# Reading the interface between a minibinder and a DUF1090 protein

The target was a DUF1090 domain-containing protein from the bacterium Variovorax. Its binding site ran along a helix near the C-terminus, where a stripe of hydrophobic side chains lay between charged ones.

Target sequence: MPAALAQTGPSVQPLTAEDCKAQEAVLERDMALARSRGQMLRRRELADTLGALQLRCQALAPLSREARIEKLEQEIRTLRTELERAEARLRSVKSESP

The starting design was a minibinder of 67 residues that laid two helices against this site.

Starting sequence: NSGNMTPAERRRFLKAIRAILANFYDFLMAKLREAIGLGASDATINTLTDLISFVEAATGEVERMLQ

The two are predicted to dock like this:
Amino acid sequence: MPAALAQTGPSVQPLTAEDCKAQEAVLERDMALARSRGQMLRRRELADTLGALQLRCQALAPLSREARIEKLEQEIRTLRTELERAEARLRSVKSESP
Amino acid sequence: NSGNMTPAERRRFLKAIRAILANFYDFLMAKLREAIGLGASDATINTLTDLISFVEAATGEVERMLQ
């Protein structure tokens, strides 16, 4: 059941290199929107979709290993900021405890 | 909201934070696997491991507060 179950995903069609860039940009934008709305599950789902898209795009215009590592490091920096905000909210609740 | 939460409001807020932390954990684990597969630097791997440990500690704190 390999290819038939993946083909009707929300964003996937046969691709050109231009389509890959456009779809990556849309997914990255949607991830930023989900983050700003506190929708971390949706952001995780979009990240999984982006990962699958990038695998499919490798045959067309694959990112270098270095480029993929650079994207990963940028995502880590963004996530650190989000975690610091979540921790601050938790500290605020702890300081209000009875 | 008010500066002082009711006990019920505090509990709902803590459950929301717990859910957010669980999502961070899953995301970080996926990124750790990706970083290892790509051969990222030890500094990058250590940063991910440290962030995962931070999320685990924060989750534990929230769970203690919910007991």

No measurements entered this work, and every structure and outcome was predicted. Each design introduced a substitution into the best binder so far, called the reference, and was compared with it. Substitutions always refer to the binder, and target residues are identified as such.

## 1. Phe24→Leu

The binder with Phe24→Leu was predicted to underperform the reference. Phe24, in the binder's first helix, had rested against target Leu79, Glu82 and Leu83. With leucine there, the complex could not be modelled reliably, so no new contacts were available to explain the decline. The starting design remained the reference.

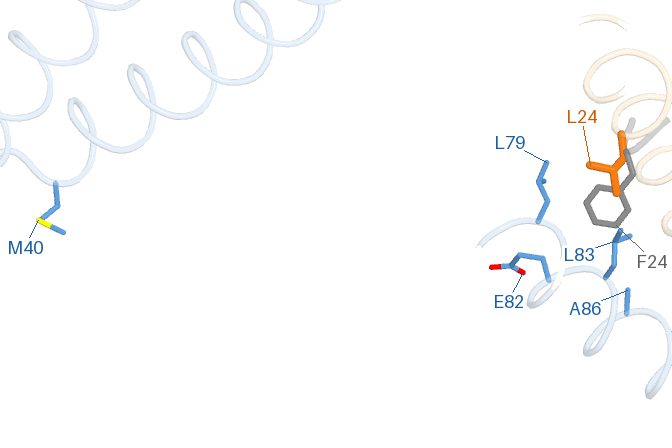
Phe24→Leu near target Leu79, Glu82, Leu83 and Ala86, with the old side chain in gray, the new one in orange and target residues in blue. The close-ups each come from a single predicted structure, whose polar contacts are dashed; the text counts only contacts that most of the models share.

## 2. Ala40→Trp

For Ala40→Trp, the computed call was far worse. Ala40 sat in a binder loop and only grazed target Ile69, and the variant had no dependable placement on the target. Tryptophan is the largest side chain and may not have fitted a space that held a methyl group, although that was only an inference. Alanine stayed.

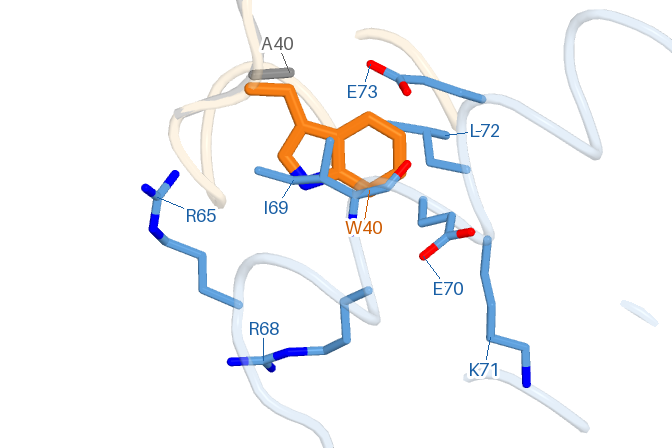
Ala40→Trp, with the variant laid onto the earlier design's pose, near target Arg65, Arg68, Ile69 and Leu72.

## 3. Phe13→Glu

Where Phe13→Glu was made, the binder's predicted affinity climbed sharply. In the first helix, Phe13 had leaned on target Arg89 and Val93. Glutamate kept the valine contact and formed a salt bridge, a pairing of opposite charges, with the arginine. Farther along, binder Glu34 and Ala35 replaced Lys31 against target Leu72.

The gain could have come from the new charge pair, from removing a bulky ring beside a charged residue, or from the shifted packing. A single substitution could not separate these effects. This design became the reference.

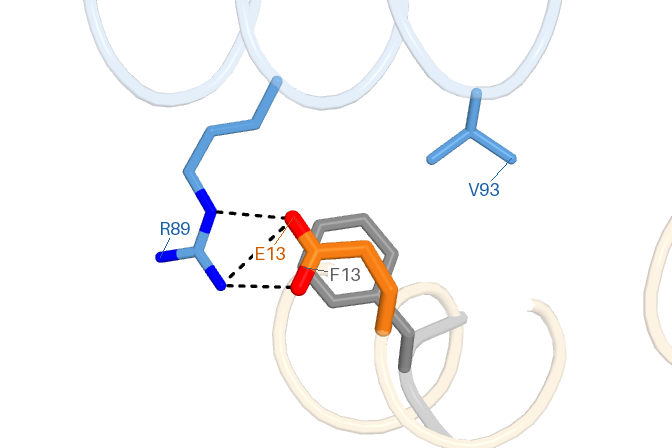
Phe13→Glu beside target Arg89 and Val93.

## 4. Leu51→Phe

The takeaway for Leu51→Phe was that modelled binding held about steady. Leu51, in the second helix, had only skimmed target Ile76, Arg80 and Leu83, whereas the larger ring pressed against them. However, binder Val55 lost its contact with target Leu83, and binder Lys31 displaced Glu34 and Ala35 at target Leu72. Gains and losses may have cancelled, and Leu51 was retained.

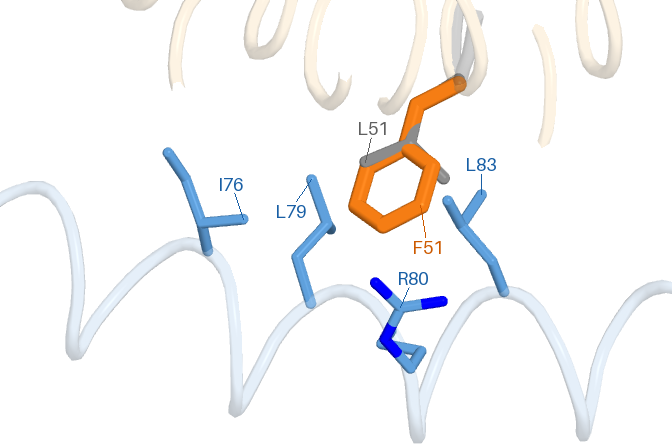
Leu51→Phe among target Ile76, Leu79, Arg80 and Leu83.

## 5. Leu28→Ser

Carrying Leu28→Ser, the binder was expected to bind the target much as before. Leu28 in the first helix had lain against target Leu79, which the small, polar serine hardly reached. Binder Leu51 now met that same target leucine, perhaps making up for the loss. The reference did not change.

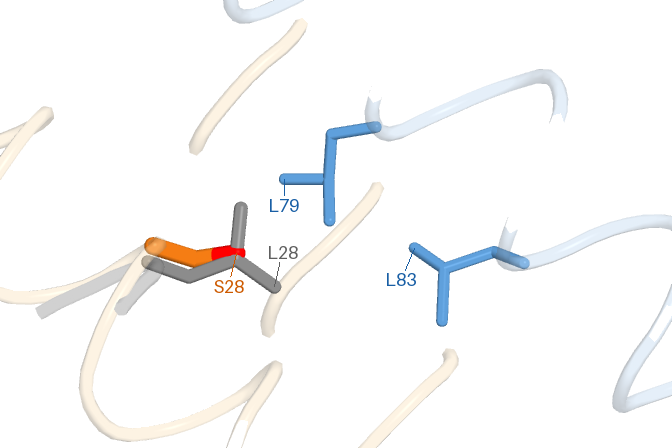
Leu28→Ser near target Leu79 and Leu83.

## 6. Ser2→Asn

What happened to predicted binding with Ser2→Asn was that it essentially stayed put. This position lay in the loop at the binder's N-terminus, where both side chains made only glancing contact with target Glu96. Exchanging small polar groups at the fringe probably gave the interface little to respond to. Serine was kept.

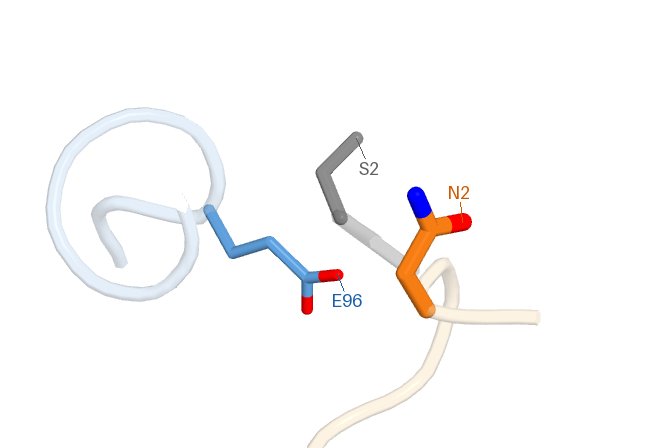
Ser2→Asn near target Glu96, with the old binder laid onto the new pose.

## 7. Leu38→Lys

The binder with Leu38→Lys fell far short of the reference in predicted binding. Near the end of the first helix, Leu38 had nestled against target Arg68 and Ile69. Lysine preserved a backbone hydrogen bond to target Arg65 and still touched target Arg68, but it lost the isoleucine and brought positive charges close together. Binder Lys31 also took over from Glu34 and Ala35 at target Leu72.

Charge repulsion combined with lost hydrophobic contact was the likely cause, and the substitution was dropped.

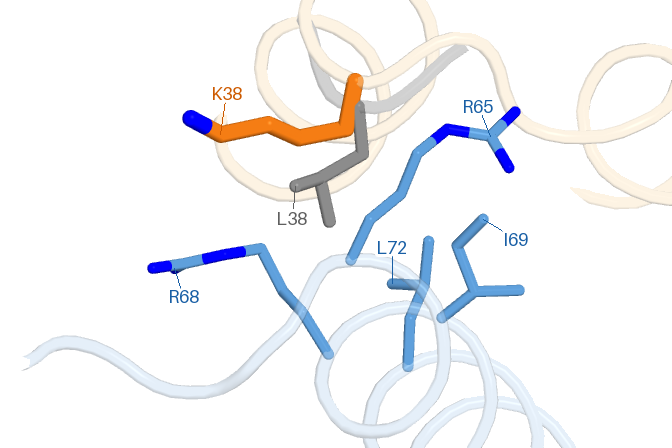
Leu38→Lys among target Arg65, Arg68, Ile69 and Leu72.

## 8. Phe27→Arg

For Phe27→Arg, the computed call was better. Phe27 in the first helix had covered target Leu79, and arginine maintained that contact while adding a salt bridge to target Glu82. Binder Lys31 gained packing against target Leu72, Glu75 and Leu79, while binder Leu28 and Ala35 drew away from target Leu79 and Leu72, respectively.

Arginine has a hydrocarbon stem and a charged tip, which plausibly suited a spot where a leucine neighboured an acid. This design, now carrying Glu13 and Arg27, became the reference.

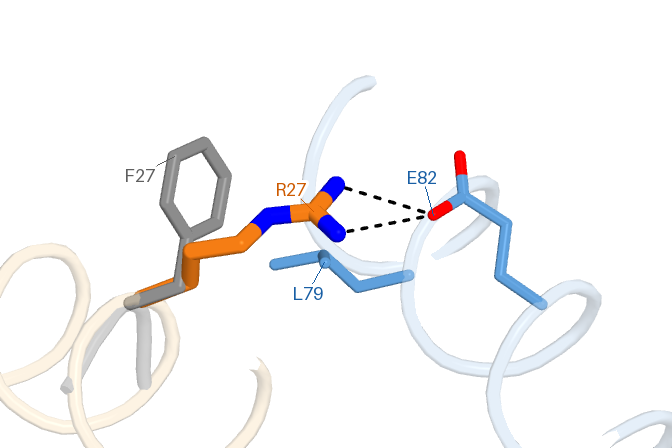
Phe27→Arg beside target Leu79 and Glu82, with the old binder laid onto the new pose.

## 9. Phe54→Ile

Where Phe54→Ile was made, predicted affinity was roughly preserved. The ring of Phe54, in the second helix, had lain across target Leu83 and Glu87, and the shorter isoleucine merely brushed them. That packing apparently contributed little, a reminder that a visible contact need not be an important one. Phe54 stayed.

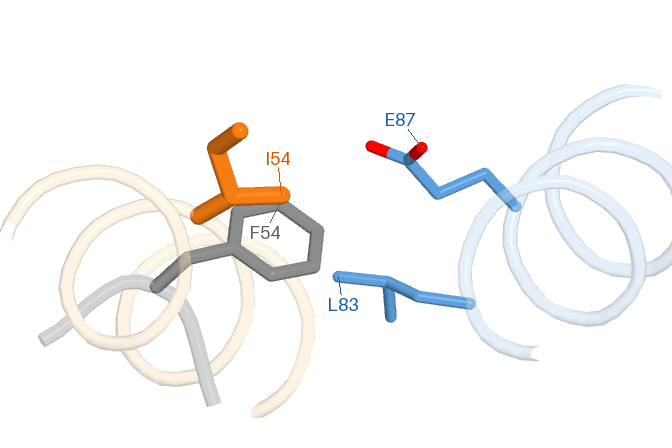
Phe54→Ile next to target Leu83 and Glu87.

## 10. Glu34→Leu

The takeaway for Glu34→Leu was that computed binding held about level. Glu34 in the first helix had touched target Leu72 while sitting near the like charge of target Glu75. Leucine kept the contact and removed the charge, but binder Lys31 stopped packing against target Glu75. Either the repulsion had been mild or its relief was offset. The reference stood.

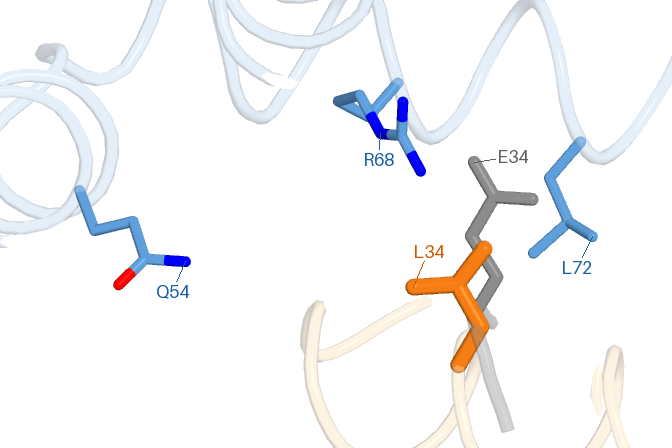
Glu34→Leu with target Gln54, Arg68 and Leu72.

## 11. Phe24→Leu

With Phe24→Leu placed in the current reference, the binder was predicted to bind the target more readily. Leucine stayed against target Glu82 and Leu83 but gave up target Leu79, which binder Leu28 picked up. Binder Glu61 also reached target Leu90. Meanwhile, binder Lys31, Glu34 and Phe54 lost contact with target Leu79, Leu72 and Glu87, respectively.

The same substitution had ranked worse in design 1, before Glu13 and Arg27 were present. One possible reason was that Arg27, a helical turn away and sharing target partners, changed what fitted at position 24. Leu24 joined the reference.

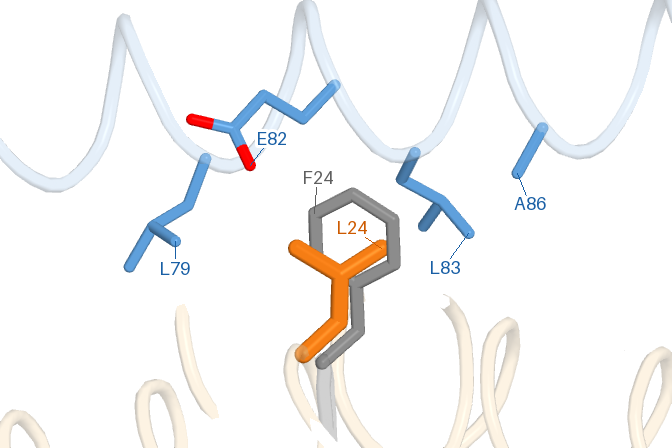
Phe24→Leu among target Leu79, Glu82, Leu83 and Ala86.

## 12. Phe54→Ile

The binder with Phe54→Ile roughly matched the new reference in predicted binding. This time both side chains sat against target Leu83, while binder Glu61 shifted its packing from target Leu90 to target Lys94. An aromatic ring seemed unnecessary here in either background, but replacing it offered no advantage, so Phe54 remained.

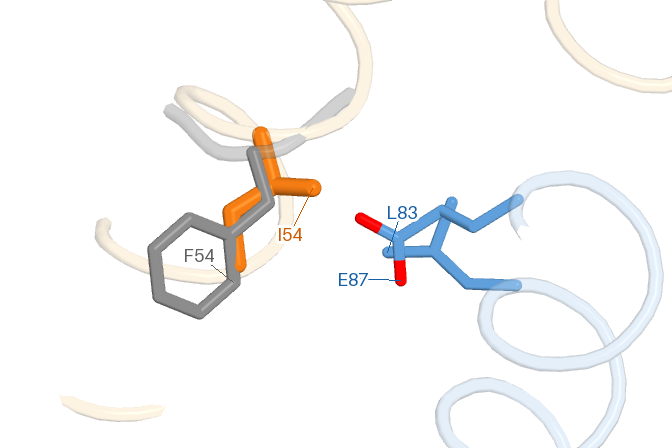
Phe54→Ile beside target Leu83 and Glu87.

## 13. Arg10→Ile

For Arg10→Ile, the computed call was no real difference. Early in the first helix, Arg10 had contacted target Val93 and hydrogen-bonded to target Ser97. Isoleucine, whose side chain cannot form that bond, rested against target Glu96 instead, and binder Glu61 gained packing with target Lys94. The contacts at this end appeared replaceable, and the substitution was not adopted.

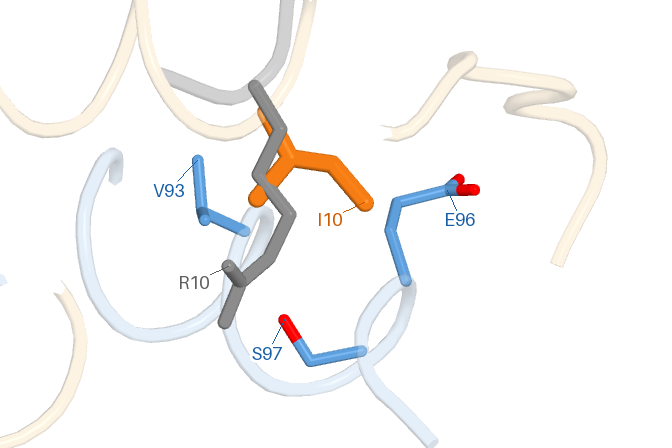
Arg10→Ile near target Val93, Glu96 and Ser97.

## 14. Leu24→Val

Where Leu24→Val was made, modelled affinity was largely preserved. Leucine had fitted against target Glu82 and Leu83, whereas valine only grazed target Leu79 and Glu82. Binder Glu61 again moved its packing from target Leu90 to target Lys94. This suggested that design 11 owed more to removing the ring than to leucine's own contacts. Leu24 was kept.

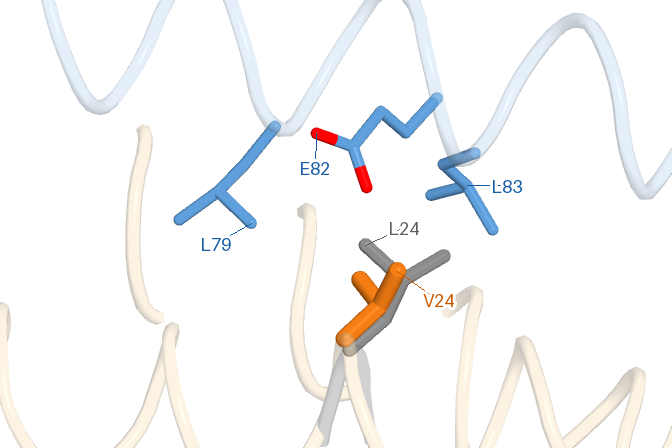
Leu24→Val with target Leu79, Glu82 and Leu83.

## 15. Arg10→Ser

The takeaway for Arg10→Ser was that predicted binding hardly moved. Serine was too short to reproduce arginine's packing with target Val93 or its hydrogen bond to target Ser97, though binder Glu61 gained packing with target Lys94. Together with the isoleucine variant, this implied that position 10 carried little of the interface. Arg10 stayed.

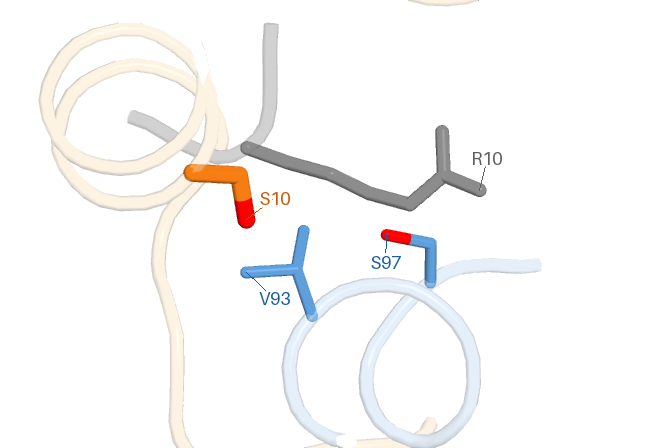
Arg10→Ser near target Val93 and Ser97.

## 16. Glu13→Pro

Carrying Glu13→Pro, the binder was expected to bind about as readily as before. Proline retained the contact with target Val93 but lost the salt bridge to target Arg89. The large gain in design 3 therefore may have come mainly from removing phenylalanine. Proline usually strains a helix, and the contacts did not explain why it was tolerated here. Glu13 remained in the reference.

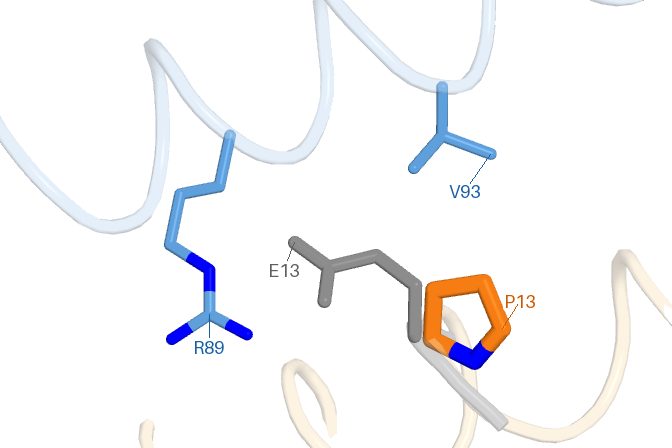
Glu13→Pro beside target Arg89 and Val93.

## 17. Ile17→Arg

What happened to predicted binding with Ile17→Arg was that it went down. Ile17 in the first helix had been tucked against target Arg89 and Leu90. The new side chain lost the leucine and, while still touching target Arg89, placed a like charge beside it. Binder Arg10 also left target Val93, and binder Glu61 shifted its packing from target Leu90 to target Lys94. As at position 38, repulsion and lost hydrophobic contact probably acted together. Ile17 was retained.

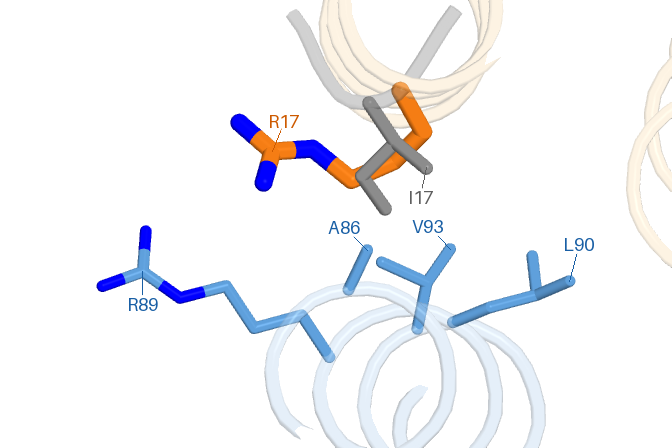
Ile17→Arg among target Ala86, Arg89, Leu90 and Val93.

## 18. Val55→Ala

The binder with Val55→Ala was predicted to perform about as well as the reference. Val55 in the second helix had pressed on target Leu83, which alanine scarcely reached. Binder Leu51 took up that contact, while binder Glu34 and Phe54 regained target Leu72 and Glu87, respectively. These adjustments may have compensated for the smaller side chain. The substitution was not carried forward.

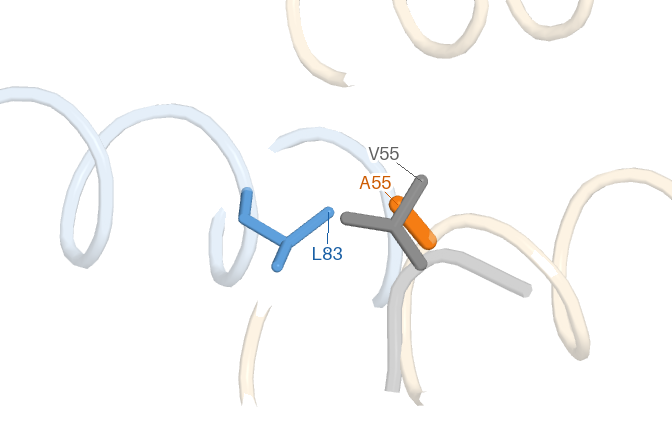
Val55→Ala next to target Leu83.

## The final design and what the target favored

The best binder was design 11, which carried Phe13→Glu/Phe24→Leu/Phe27→Arg. Its predicted binding was far better than that of the starting design, and its interface was modelled with confidence.

Final sequence: NSGNMTPAERRRELKAIRAILANLYDRLMAKLREAIGLGASDATINTLTDLISFVEAATGEVERMLQ

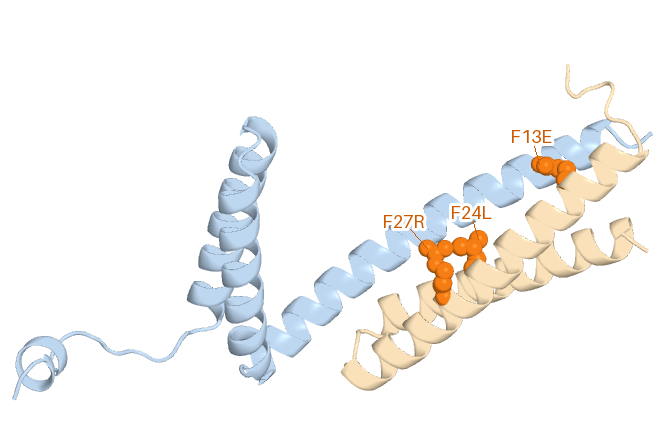
The whole final complex, with the target in pale blue, the binder in pale orange and the side chains of Phe13→Glu/Phe24→Leu/Phe27→Arg as orange spheres.

The predictions favored hydrophobic side chains at binder positions 17 and 38, where isoleucine met target Leu90 and leucine met target Ile69. At position 27 they favored arginine, which spanned target Leu79 and Glu82. Glutamate did much better than phenylalanine at position 13, although its salt bridge appeared dispensable. At position 24, leucine was preferred to phenylalanine only once Glu13 and Arg27 were present, and valine then served about equally well.

Binder positions 2, 10, 28, 34, 51, 54 and 55 tolerated the individual substitutions tried. Other contacts belonged to the modelled interface but went untested: binder Leu48, Leu14, Val62 and Met65 covered the hydrophobic stripe, while binder Lys31, Thr44 and Glu61 paired with target Glu75, Glu73 and Lys94, respectively.

The predictions argued against tryptophan at binder loop position 40, and against trading hydrophobic contacts for positive charges beside target Arg68 or Arg89. Overall, they favored a binder that kept the target's hydrophobic stripe covered and met its flanking charges with compatible side chains.